Target: Bacteriocin-protection, YdeI or OmpD-associated domain-containing protein (possibly a single domain of it)

Target sequence: MTFPDAPSFTTWLSLHGPSTPSGILLRIAKKSAPFPSITYASAVDAALCHGWIDGQRRAHDAHSFLQRFTPRRPRSLWSRRNVDRVAALVAEGRMQPAGQAEVDAARADGRWERAYAGPGAMETPRDFEDALRAHGRGEAWRAWESLGRSKRYPFLWRIETVKREETRRRKIEEYVQLLAEGKTLR

Starting minibinder: MESLFFTITLIVDGEDRKYYVFVIYDEEDIEEDTLRIFVWEDDDLSEDKIAIVSDKTLDKIIKEALKRI

Predicted starting complex, target first:
Amino acid sequence: MTFPDAPSFTTWLSLHGPSTPSGILLRIAKKSAPFPSITYASAVDAALCHGWIDGQRRAHDAHSFLQRFTPRRPRSLWSRRNVDRVAALVAEGRMQPAGQAEVDAARADGRWERAYAGPGAMETPRDFEDALRAHGRGEAWRAWESLGRSKRYPFLWRIETVKREETRRRKIEEYVQLLAEGKTLR
Amino acid sequence: MESLFFTITLIVDGEDRKYYVFVIYDEEDIEEDTLRIFVWEDDDLSEDKIAIVSDKTLDKIIKEALKRI
């Protein structure tokens, strides 16, 4: 499906979103395309307002790609990016009842508080950094500094998803030792 | 709620191409067409650099993700 702007997609979501449980493939113009199109960022915002979420991206033609959007599933995770966007969308008066219901459900079951950072946004938590810097003569910290985001993320994700503080401390100790030995996670 | 991050090298147009893959899934509700999967070719991994991949390439990545789930 193709929309020229965010208002047209918003209108479609209002009318047809509730009756489209399988979602849609949204056609979005590439930046070089010679025609107007809804942007990915504005489509995500419109989807959030209506309790929908982005998914798979695939090629279409020289000027456009396809982006999957679906209704949120009952236990779908929330990214920190999307949590931050909701605050802005509420302030703009754009949030709709279906989107607010998904926010309320996520707040009630703790998913909102536990929103994840995506691999491009995840930062080194202070306790992990302190442990890396304190170990030995700096071997673990230097190993960490040398890693790109893709090599860091397996460590960060495993630390951030642990609920118990004791388990978190044990994983940090394990990972500091692995890094000091020049090892990484897959 | 689970997540998965991995790299995979595939042959595309006769050349090796490395992809970074992030998957968000619910073990009790997995469907290939709606699986939340994000792909990069750049180690930046920023949202504005999410890769556009062919159906054939994406299908291979989805199959690899399902094996790891």

All structures and binding outcomes described here were computed predictions, and none was measured experimentally.

## Design 1

Replacing binder Asp29 with Gly and Ser54 with Arg was strongly disfavored by the calculation. Asp29, in a loop, had packed against target Arg73 and formed a salt bridge with it. Neither new residue held a steady contact, and the binder shifted. The lost charge pair was a plausible cause, though Arg54 may have contributed.

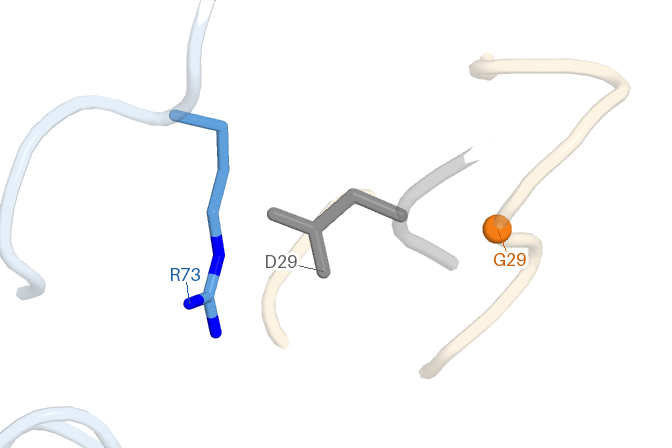
Asp29 to Gly beside target Arg73, with the old side chain gray, the new one orange and target residues blue. Dashes in these pictures mark polar contacts in a single prediction; the discussion ignores those that don't recur across predictions.

## Design 2

With Glu28 to Ile and Asp55 to Leu, the binder was predicted to bind far worse and could not be placed reliably. Loop residue Glu28 had made no steady contact, whereas helical Asp55 had paired with target Arg58. Leucine cannot form that salt bridge, but the two effects were not separated.

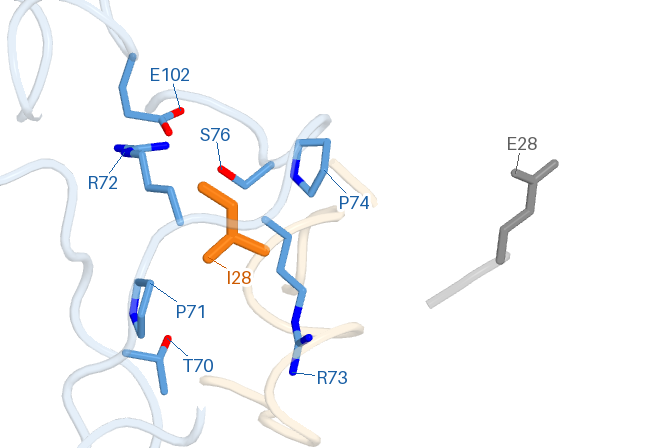
Glu28 to Ile, laid onto the template's pose, near target Arg72, Arg73 and Pro74.

## Design 3

Arg36 to Ser alone was heavily disfavored, leaving no dependable model of the complex. From the binder's third strand, Arg36 had packed on target Ile53 and held Asp54 through both a salt bridge and a hydrogen bond to its backbone. Serine, short and uncharged, presumably could not replace this anchor.

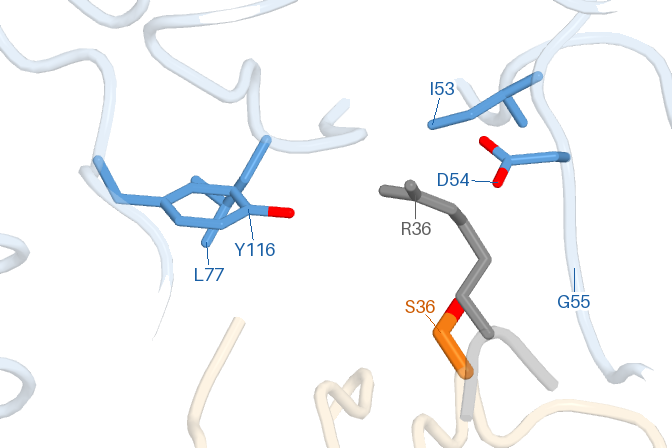
Arg36 to Ser with target Ile53, Asp54 and Gly55.

## Design 4

Predicted binding became much worse with Asp43 to Lys. This loop aspartate had rested on target Gly148 and hydrogen-bonded to the backbone of Arg149 and Ser150, as well as to the serine side chain. Lysine only grazed the site. A carboxylate suits the exposed backbone NH groups at the start of a helix, which lysine probably could not satisfy.

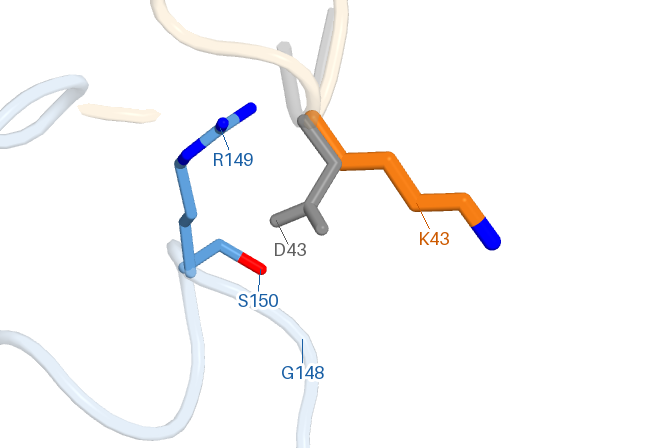
Asp43 to Lys with target Gly148, Arg149 and Ser150.

## Design 5

The calculation disfavored Met1 to Val. Both residues at the binder's N-terminus packed on target Arg75 and Leu77, but elsewhere the hydrogen bond from binder Thr34 to target Arg73 and the contact of binder Phe38 with target Asp54 disappeared. The longer, flexible methionine may have fitted this surface better.

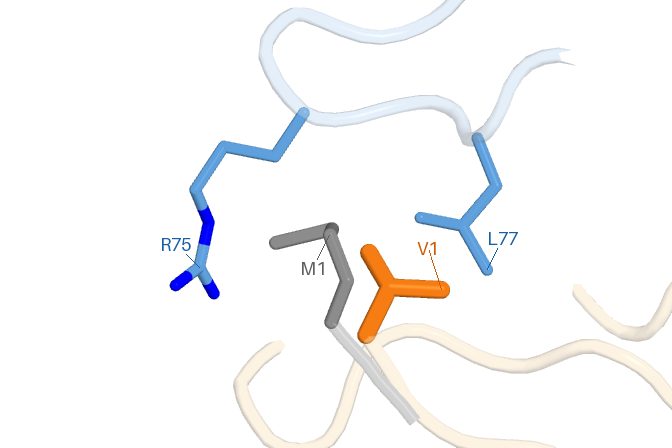
Met1 to Val with target Arg75 and Leu77.

## Design 6

Ile37 to Asp was predicted to bind far worse. The third-strand isoleucine had only brushed target Gly55 and Gln56, and aspartate gained a hydrogen bond to Gln56. However, binder Phe5 and Phe22 both lost contact with target Pro119, and Phe22 also left Tyr116. A charge here may have disturbed the sheet that presented them.

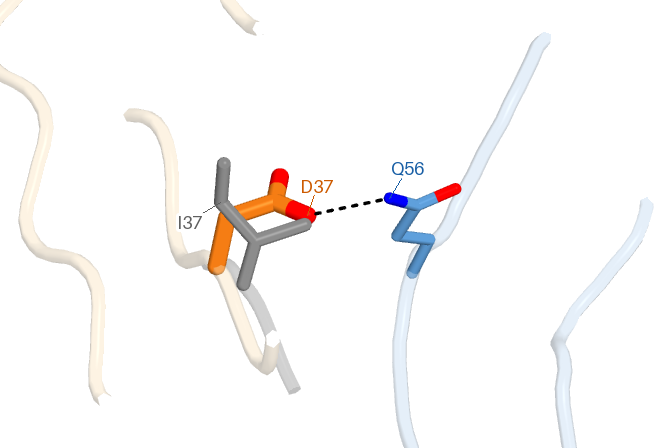
Ile37 to Asp with target Gln56.

## Design 7

Glu2 to Lys was favored by the calculation and became the new template. Either side chain, on the first strand, made only marginal contact with target Leu77. Neighboring Met1 gained packing on target Arg73, while a few contacts elsewhere dropped out, so the contacts offered no clear explanation.

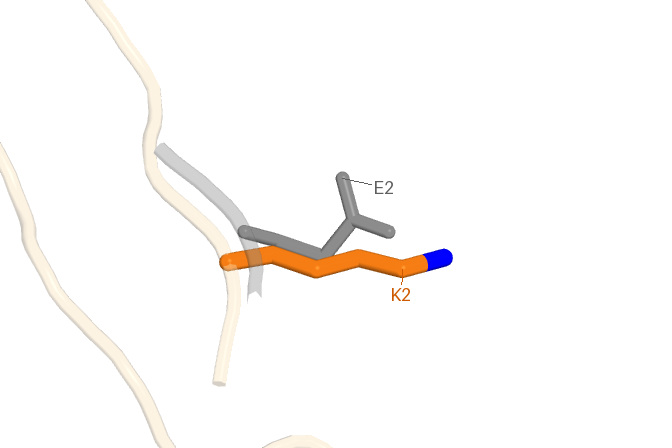
Glu2 to Lys, with no target residue close enough to be drawn.

## Design 8

Together, Phe22 to Met and Ile37 to Phe were strongly disfavored. Phe22, on the second strand, had packed against target Tyr116, Pro119 and Tyr153; methionine kept only the latter two. Phe37 touched target Gln56 as isoleucine had. Either the lost aromatic ring at 22 or the added bulk at 37 could have been responsible.

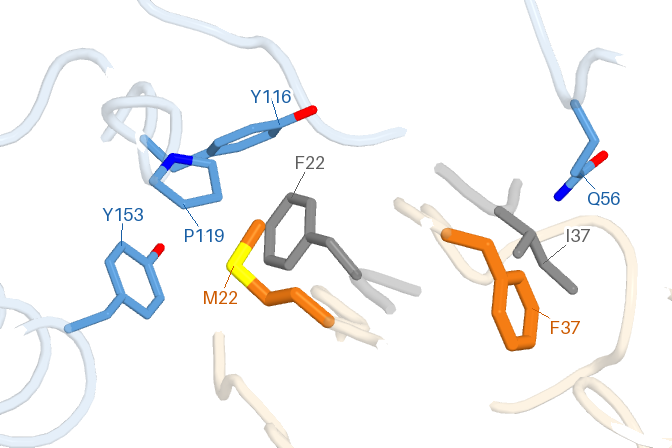
Phe22 to Met and Ile37 to Phe with target Gln56, Tyr116, Pro119 and Tyr153.

## Design 9

Even the conservative Ile37 to Val was predicted to bind worse. Valine still packed on target Gln56, so no lost contact accounted for the result. Taken with the aspartate variant, it suggested that isoleucine's size and hydrophobicity suited this position, perhaps by supporting the binder's own fold.

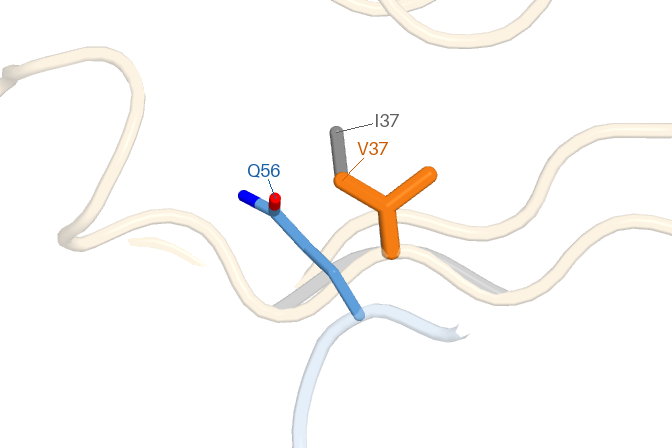
Ile37 to Val with target Gln56.

## Design 10

Phe5 to Met with Asp33 to Glu left predicted binding about the same, and the template was kept. On the first strand, Met5 retained target Ser150 and Tyr153 and exchanged Pro119 for Pro154, while binder Ser3 and Phe22 regained target Trp157. Loop residue Asp33 had skimmed target Gln56 and Arg68; glutamate made no steady contact.

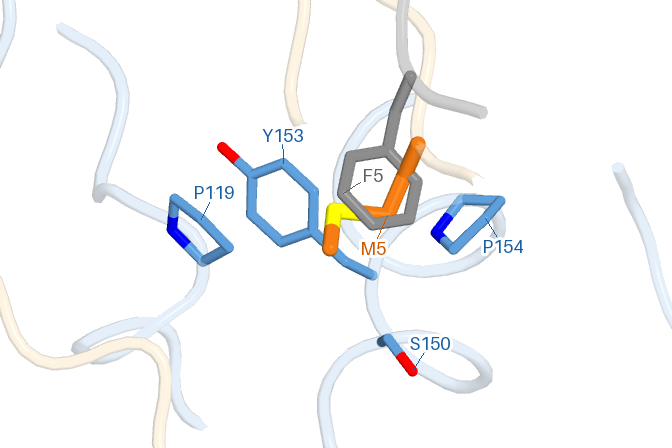
Phe5 to Met with target Pro119, Ser150, Tyr153 and Pro154.

## Design 11

The pair Asp26 to Asn and Glu32 to Thr was disfavored. In the template, loop residue Asp26 formed a salt bridge with target Arg73. Neutral asparagine lost it, although binder Glu31 picked up that arginine. Thr32 preserved the backbone hydrogen bond to target Gln56. Removing two acids near a basic patch may have been costly.

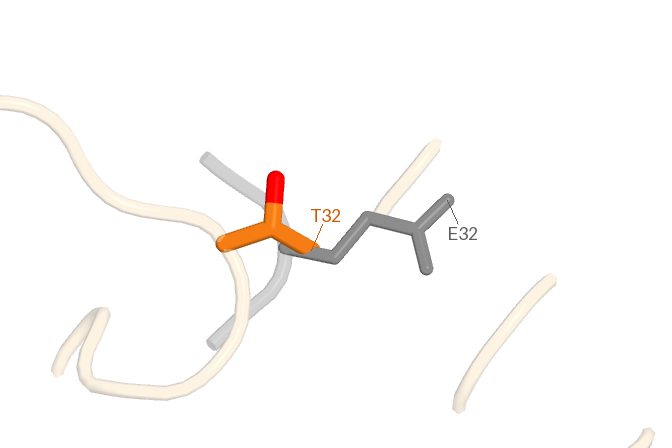
Glu32 to Thr, with no target residue near enough to be shown.

## Design 12

Leu35 to Ile gave worse predicted binding. This loop position hydrogen-bonded to target Gln56 through its backbone both before and after. The contacts did not explain the decline, though branching closer to the main chain might have strained the loop.

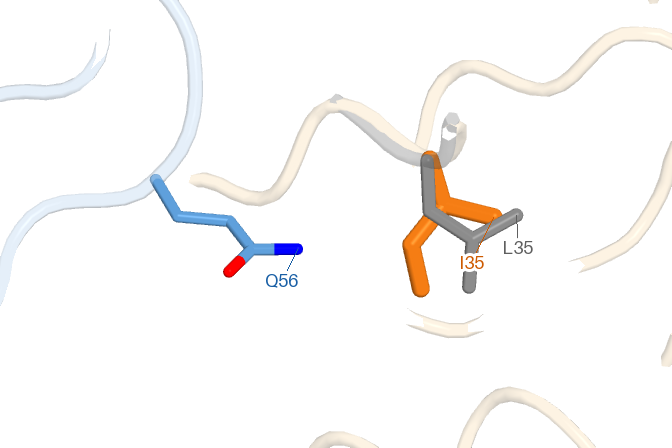
Leu35 to Ile with target Gln56.

## Design 13

Thr34 to Glu combined with Ile52 to Trp was disfavored by the calculation. Both loop positions nevertheless gained contacts. Glu34 turned a glancing approach to target Arg73 into a salt bridge, and Trp52 added target Lys30 and Arg58 to isoleucine's partners, Arg57, Ala59 and Phe65. The large indole may have fitted awkwardly, but it was not tested alone.

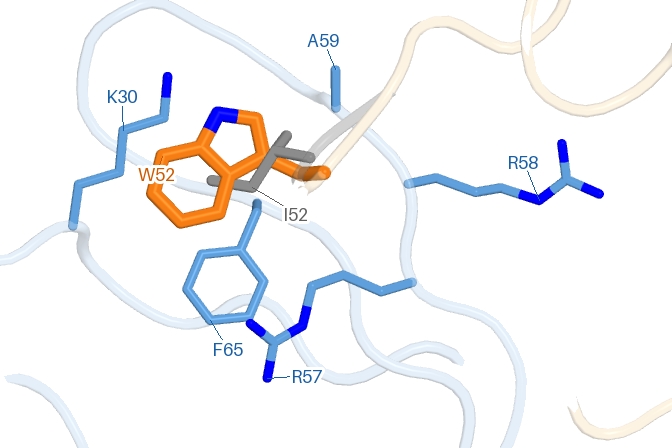
Ile52 to Trp with target Lys30, Arg57, Arg58, Ala59 and Phe65.

## Design 14

Phe5 to Met with Ser46 to Asp was predicted to bind better, and both were carried into the template. Met5 kept target Pro119 and Ser150 and traded Tyr153 for Pro154, and binder Ser3 recovered its hydrogen bond to target Trp157. Loop position 46 made no steady contact as either residue, but nearby Asp48 gained a salt bridge with target Arg81. Since Met5 had brought no net gain alongside Glu33, Asp46 may have helped, although neither replacement was isolated.

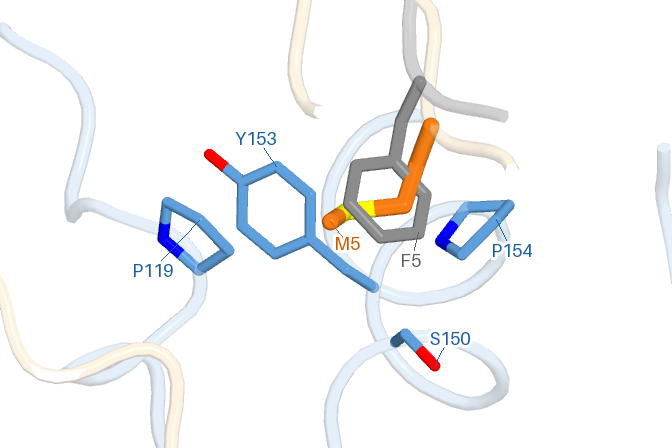
Phe5 to Met among target Pro119, Ser150, Tyr153 and Pro154.

## Design 15

The calculation disfavored Ile52 to Phe. The ring kept isoleucine's contacts with target Arg57, Ala59 and Phe65 and also reached Lys30. As in the tryptophan design, wider contact brought no benefit, suggesting that this site preferred a compact aliphatic side chain.

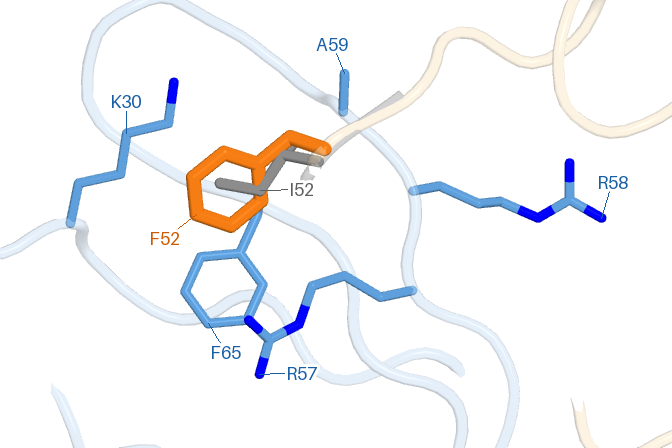
Ile52 to Phe with target Lys30, Arg57, Arg58, Ala59 and Phe65.

## Design 16

Thr34 to Asn made essentially no difference to predicted binding and was not kept. Asparagine packed on target Arg73, which threonine had only grazed. This loop position appeared to accept either small polar residue.

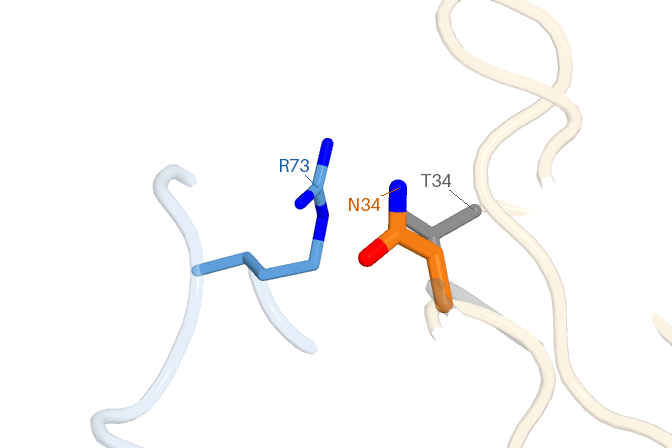
Thr34 to Asn with target Arg73.

## Final design

Design 14 was the best overall. It carried Glu2 to Lys, Phe5 to Met and Ser46 to Asp, had a confidently modelled interface and was predicted to bind better than the starting minibinder.

Final sequence: MKSLMFTITLIVDGEDRKYYVFVIYDEEDIEEDTLRIFVWEDDDLDEDKIAIVSDKTLDKIIKEALKRI

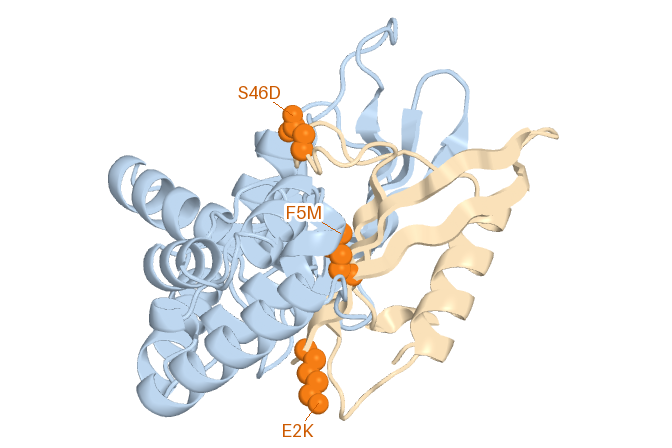
The final complex, with the target pale blue, the binder pale orange and the side chains that differ from the start as orange spheres.

## What the predictions favored

The clearest requirements were two charged binder residues: Arg36 to hold target Asp54, and Asp43 to accept hydrogen bonds from target Arg149 and Ser150. The predictions also favored keeping acids opposite the target's arginines, with Asp26 and Asp29 at Arg73 and Asp55 at Arg58, though these were only replaced in pairs. Binder Glu47 and Asp48 paired similarly with target Arg81.

Hydrophobic packing came from binder Phe22 and either methionine or phenylalanine at position 5, on the target surface around Tyr116, Pro119 and Tyr153. The calculation preferred Met1, Leu35, Ile37 and Ile52 to every alternative tried, and lysine to glutamate at position 2. It argued against shortening Arg36, reversing the charge at 43, putting an acid at 37 or an aromatic ring at 52, and assuming that extra contacts alone would improve predicted binding.